User: An arginine on a target helix sits among acidic antibody side chains at this site. How do replacements around it fare?

The target is a CTAG/Pcc1 family protein from Mycenaceae: MSSDPDWHTITIRIPFASAKHALIAMQAIQVDAELQPHAVKRTLSVEEDVLIATFDTLTVRLARLTVNSFLENVDLVVRTLQEFGPQADHRPS

The starting antibody Fv: VH: QVQLQQWGAGLLKPSETLSLTCAVYGGSLRGIGWSWIRQPPGKGLEWIGEIYRGGSAYYNPSLKSRVTMSVDTSKNQFSLKVSSVTAADTAVYFCARLELEEDGLDVWGKGTTVTVSS VL: QSVLTQPPSASGTPGQRVSISCSGSSSNIGSGPVWWYQQLPGTAPKLLIFTNNKRPSGVPDRFSGSKSGTSASLAISGLRSEDEADYYCAAEDRILEVDVFGTGTKVTVL

Predicted structure:
């Protein structure tokens, strides 16, 4: 116990159009396994329409990598929801 | 299987702008970043900075006023510019990939030799 | 202090064990992980050790890393002629907010 590393903590809040969309996003992103569980801790939750992600990392580089990877995944989910969500009234004939 | 190919002008005069490009081939990994590192002749490595696919860039404070990085996601290319070069900028410049699993520089380009003349 | 200090050289005969020290400070090695890179003559560096003691796929287990306090060490057991290279430690400096590299150690195989 001579020294504890100073963990870097970042919290990101992503609003979605609905709680259902936020939960879908959380479930889609949550399935990815953490590649460095000893150096990165990711916590995902949903409050109302908001997806909340908290990252604790041992280095600034891991924070940058992990946050950027998460945001890429959010972008994919958002694009998917926008392409199919607003077109929910479009029924196959 | 991931390969980095880099290019750019290798001979510059003082006060010119160094411009280098690195292209990524093979493998597509989300959450990756790209870094530039230089090595003056007979000396060690110096981190210049890093950039991510979304365009966020982070620079070595000692170089920050002269350095700009950019990414072209449609071409899987990223670039380095160093303005107002002097002889102190003479080095081999490497691009390298940051990968989440190892968070180190796991794939490197072969290097571009840059000489700033007197 | 903006760099990590390594001995400029180390040598051994085939089969021997060679160790390379890397000395830093509380703002870099003392507070976070250490990486090691191997640079063969005329080539780009190659990631050899990440997160203090882990090896990427393809790196032989005769390469090992450790860290204690503000220092780190790379050990090469069963030294081979192809291990003749420059070796660099690296770490993140939390105060300077940069990646810092060691001064480099040239390993010569006698």
């Amino acid at each position: 116990m001579s020294s504890d590393p100073d963990w870097h903590t970042i919290t990101i809040r992503i609003p979605f159009a609905s709680a259902k969309h936020a939960l879908i996003a959380m479930q889609a992103i949550q399935v990815d396994a953490e590649l460095q569980p000893h150096a990165v801790k990711r916590t995902l939750s949903v409050e109302e329409d908001v997806l909340i992600a908290t990252f604790d990392t041992l280095t600034v580089r891991l924070a940058r990598l992990t946050v950027n990877s998460f945001l890429e995944n959010v972008d994919l989910v958002v694009r998917t929801l926008q392409e199919f969500g607003p077109q929910a009234d479009h029924r196959p004939s | 299987q991931v390969q980095l190919q880099q290019w750019g002008a290798g001979l510059l005069k003082p006060s010119e702008t160094l411009s280098l490009t690195c292209a990524v081939y093979g493998g597509s990994l989300r959450g990756i970043g790209w870094s530039w590192i230089r090595q003056p002749p007979g000396k060690g490595l110096e981190w210049i900075g890093e950039i991510y696919r979304g365009g966020s860039a982070y620079y070595n404070p000692s170089l920050k006023s002269r350095v700009t990085m950019s990414v072209d996601t449609s071409k899987n290319q990223f670039s380095l510019k160093v303005s107002s070069v002097t002889a102190a900028d003479t080095a081999v410049y490497f691009c390298a990939r940051l990968e989440l699993e190892e968070d180190g520089l796991d794939v490197w380009g072969k290097g571009t030799t840059v000489t700033v003349s007197s | 202090q903006s760099v990590l200090t390594q001995p400029p050289s180390a040598s051994g005969t085939p089969g021997q064990r060679v160790s390379i020290s890397c000395s830093g400070s509380s703002s870099n090695i003392g507070s976070g992980p250490v990486w090691w890179y191997q640079q063969l003559p005329g080539t780009a560096p190659k990631l050899l050790i990440f997160t203090n003691n882990k090896r990427p796929s393809g790196v032989p287990d005769r390469f090992s890393g450790s860290k204690s306090g503000t220092s780190a060490s790379l050990a090469i057991s069963g030294l081979r002629s192809e291990d003749e290279a420059d070796y660099y430690c690296a770490a993140e400096d939390r105060i300077l907010e940069v990646d810092v590299f060691g001064t480099g150690t040239k390993v010569t195989v006698l």

Expert: That arginine is target R61, which starts out salt-bridged to VH E50 and VL D99, with each chain numbered sequentially. Every structure and outcome here is computed, and none comes from a binding experiment.

User: What does VH I32Y do in the first round?

Expert: Predicted affinity rises sharply, and this becomes the working design. In CDR-H1, isoleucine only grazes target L65, and tyrosine holds no steady contact, so the benefit seems indirect. VH Y58 gains a hydrogen bond to target N68, and VL E97 engages target V60 and R64, while VL K54 leaves target H38.

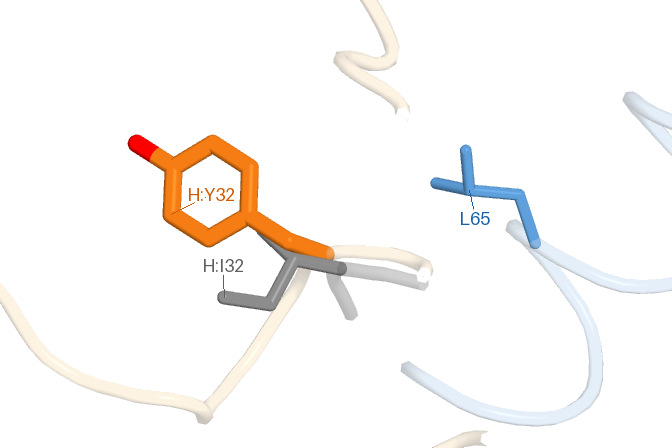
VH I32Y near target L65, with the old side chain gray, the new one orange and the target blue. The close-ups each come from a single predicted structure, whose polar contacts are dashed; the discussion ignores those that don't recur across predictions.

User: And VH Y58F, in CDR-H2?

Expert: Computed binding goes down, so tyrosine stays. Either ring lies against target R64, but phenylalanine lacks the hydroxyl that bonds to target N68, which probably contributes to the loss. VH S56 also loses its bond to N68, and the new VL E97 contacts disappear.

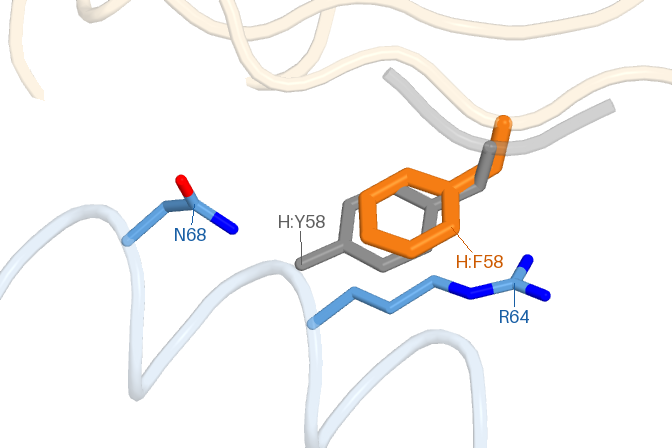
VH Y58F with target R64 and N68.

User: What about VH G33W, in CDR-H1?

Expert: Predicted affinity falls steeply. Glycine just brushes target L65, and the tryptophan variant has no reliable modelled placement. There may be no room for so large a ring, and glycine is kept.

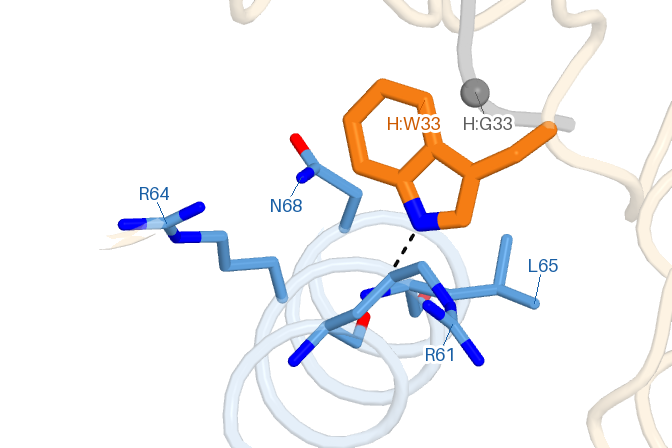
VH G33W with target R61, R64, L65 and N68.

User: How does VH S56T fare?

Expert: Computed binding goes up, and threonine joins the working design. This CDR-H2 serine hydrogen-bonds to target N68, whereas threonine hardly reaches it, so the contacts don't explain the gain.

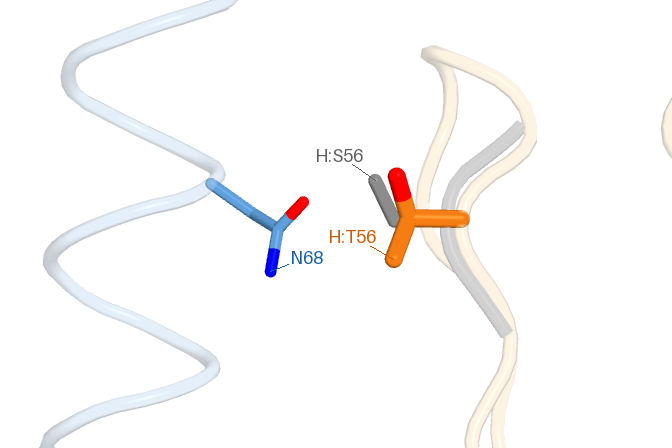
VH S56T beside target N68.

User: What happens with VH Y32P?

Expert: There is a large fall in predicted affinity, so tyrosine remains. Both residues skim target L65, and proline also skims target N68. The VH G31 backbone gains a bond to N68 while VH Y58 loses its own. Proline's constrained backbone may reshape the loop unfavorably.

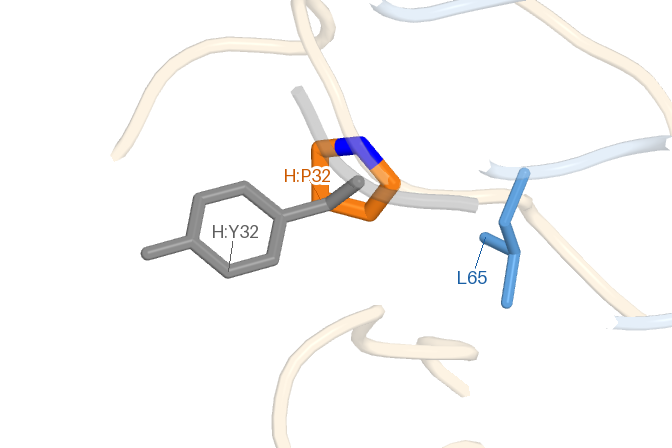
VH Y32P near target L65.

User: And VL S31R, in CDR-L1?

Expert: Predicted affinity rises, and the replacement is carried forward. Serine lightly touches target D6, arginine lightly touches both P5 and D6, and VL P33 comes off target T59. A positive charge near the acidic D6 could help, though no salt bridge appears.

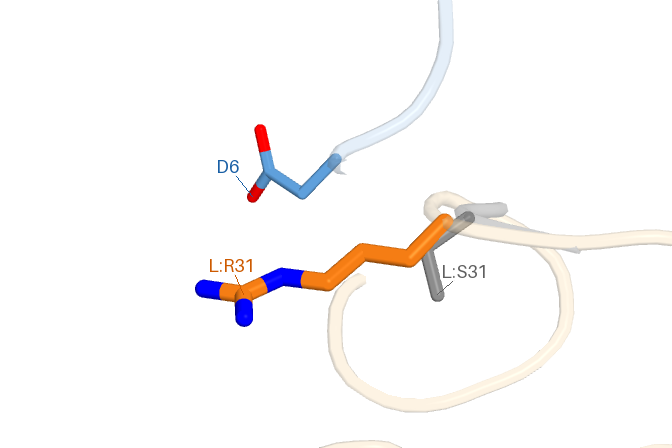
VL S31R near target D6.

User: What does VH Y52F change?

Expert: Computed binding holds about level, and the working design keeps tyrosine. Both rings rest against target R64, L65 and N68 from CDR-H2. Only tyrosine hydrogen-bonds to the L65 backbone, so that bond looks dispensable.

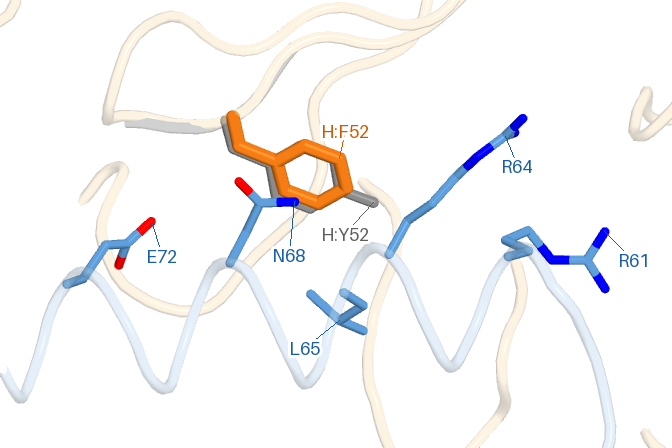
VH Y52F with target R61, R64, L65, N68 and E72.

User: How about VH L98D, in CDR-H3?

Expert: It sends computed binding far down and is dropped. Leucine lies against target R61 and L65, while aspartate trades that packing for a salt bridge to R61. The pose shifts, rearranging the bonds to target E72 and breaking the bridge from VH E50 to target R64. The charge pair apparently cannot replace nonpolar contact.

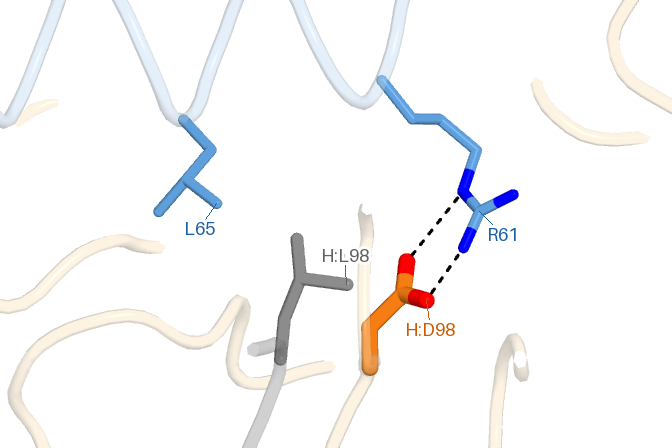
VH L98D with target R61 and L65.

User: And the opposite charge, VH L98K?

Expert: Predicted affinity falls heavily here too, so leucine stays. The variant has no dependable pose to compare with leucine's packing against target R61 and L65. Lysine may repel R61, but losses with both charges suggest that the position needs a hydrophobic side chain.

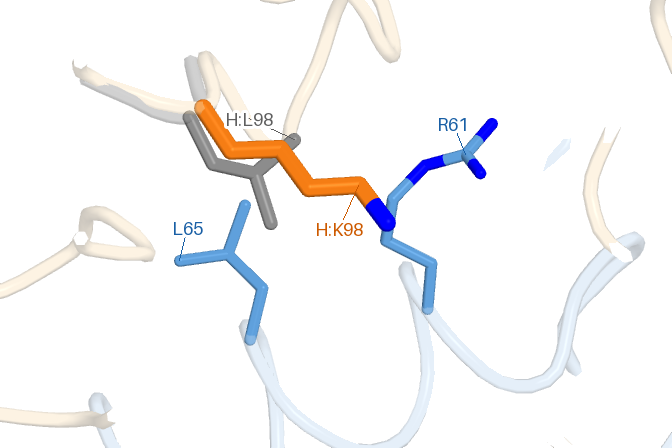
VH L98K, laid onto the earlier design's pose, with target R61 and L65.

User: What does a round with VH D103S give?

Expert: Computed binding goes down, and aspartate is retained. This CDR-H3 aspartate hydrogen-bonds to target T59, leans on L62, and holds R61 through both a salt bridge and a backbone hydrogen bond. Serine keeps only the backbone bond, which suggests that the side-chain contacts matter. VH E50 also loses its bridge to target R64.

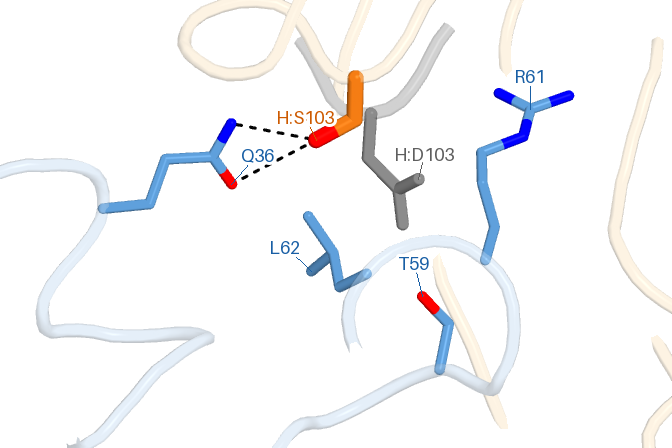
VH D103S with target Q36, T59, R61 and L62.

User: And VH D103W?

Expert: Predicted affinity falls a long way, leaving the working design unchanged. Tryptophan presses against target T59, R61 and L62 but makes none of aspartate's polar bonds. The pose shifts, and VH E50 switches from target R64 to R61. Added bulk probably compounds the loss of charge.

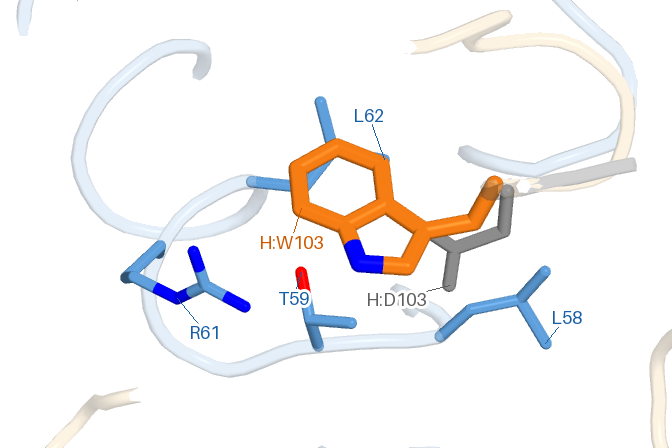
VH D103W, with the old binder laid onto the new pose, near target L58, T59, R61 and L62.

User: What about VL E92I, in CDR-L3?

Expert: Computed binding goes down sharply, so glutamate stays. It lies along target T59 and V60 and hydrogen-bonds to the backbone of V60 and R61. Isoleucine touches V60 and R61, but its side chain cannot accept hydrogen bonds, a likely reason for the loss. VH contacts with target N68 and E72 also rearrange.

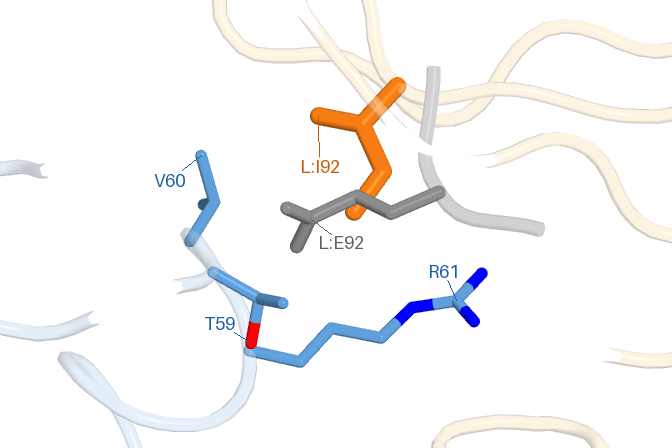
VL E92I with target T59, V60 and R61.

User: How does VH L100H fare, in CDR-H3?

Expert: A steep fall in predicted affinity rules it out. Leucine nestles against target L35 and L65. Histidine keeps those contacts, adds Q36 and L62, and bonds to Q36 through its backbone. Despite the wider reach, its polar ring may suit this leucine-rich patch poorly.

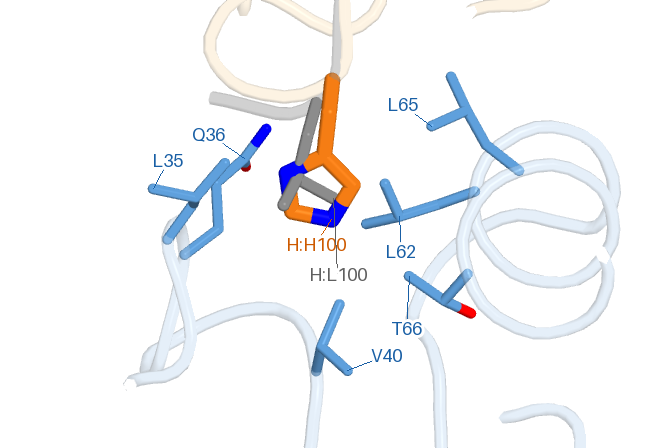
VH L100H with target L35, Q36, L62 and L65.

User: What happens with VH D103E?

Expert: Predicted affinity is essentially unchanged, and aspartate remains. Glutamate preserves the hydrogen bond to target T59, the salt bridge to R61 and the contact with L62, though not the backbone bond. The bridge from VH E50 to target R64 is lost here too, so its loss alone is unlikely to explain the serine and tryptophan results.

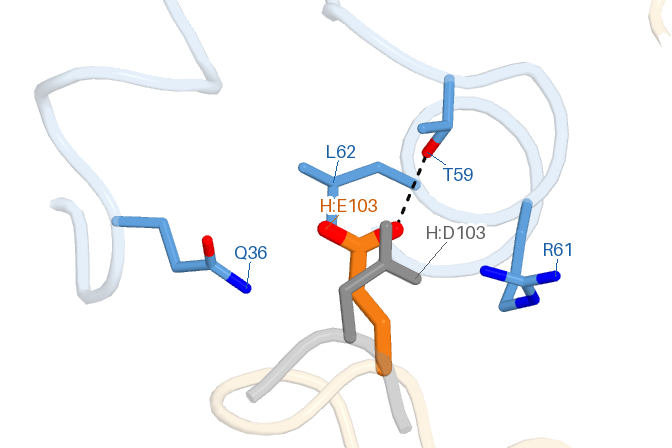
VH D103E with target Q36, T59, R61 and L62.

User: And VH L100F?

Expert: Computed binding goes down, so leucine is kept. Phenylalanine reaches beyond target L35 and L65 to Q36, V40, L62 and T66, yet the extra contact brings no net benefit. It costs less than histidine, which suggests that a ring fits less well than leucine and that polarity adds a penalty.

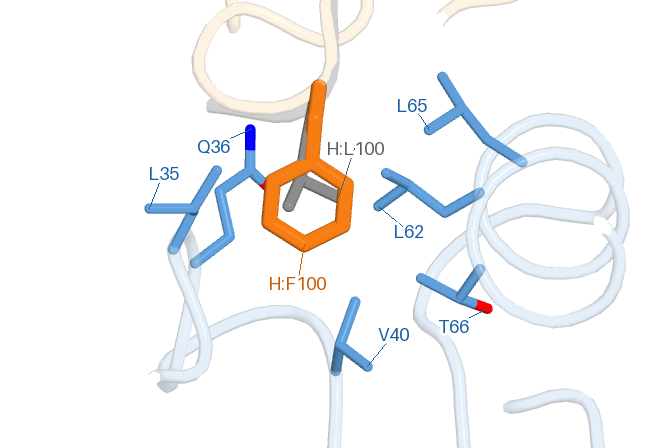
VH L100F with target L35, Q36, V40, L62, L65 and T66.

User: Which design comes out best overall?

Expert: The one carrying VH I32Y, VH S56T and VL S31R, whose predicted affinity is far above that of the start: VH: QVQLQQWGAGLLKPSETLSLTCAVYGGSLRGYGWSWIRQPPGKGLEWIGEIYRGGTAYYNPSLKSRVTMSVDTSKNQFSLKVSSVTAADTAVYFCARLELEEDGLDVWGKGTTVTVSS VL: QSVLTQPPSASGTPGQRVSISCSGSSSNIGRGPVWWYQQLPGTAPKLLIFTNNKRPSGVPDRFSGSKSGTSASLAISGLRSEDEADYYCAAEDRILEVDVFGTGTKVTVL

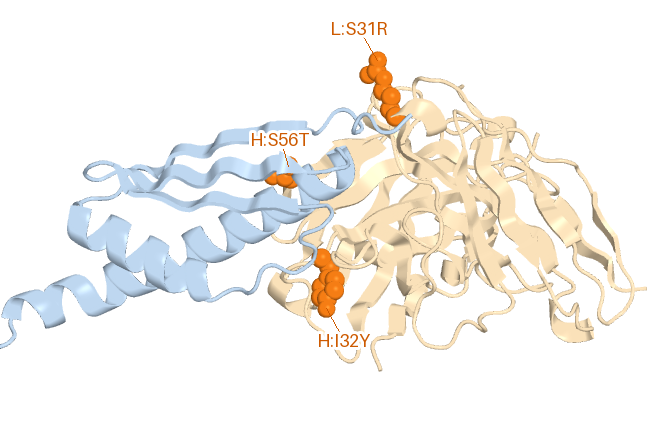
The whole final complex, with the target pale blue, the binder pale orange and the side chains that differ from the start as orange spheres.

User: What does this target want from a binder?

Expert: The predictions favor acidic side chains around target T59 to R61: aspartate or glutamate at VH 103, and glutamate at VL 92 to bond with the target backbone. VL D99 adds another salt bridge to R61. Beside target L65, they favor leucine at VH 98 and 100. Along target R64 and N68, VH 52 takes tyrosine or phenylalanine, while VH 58 does better with tyrosine. Where direct contact is slight, tyrosine at VH 32, glycine at VH 33, threonine at VH 56 and arginine at VL 31 are preferred.

They argue against proline at VH 32, tryptophan at VH 33, charge at VH 98, rings at VH 100, and removing the acid at VH 103 or VL 92.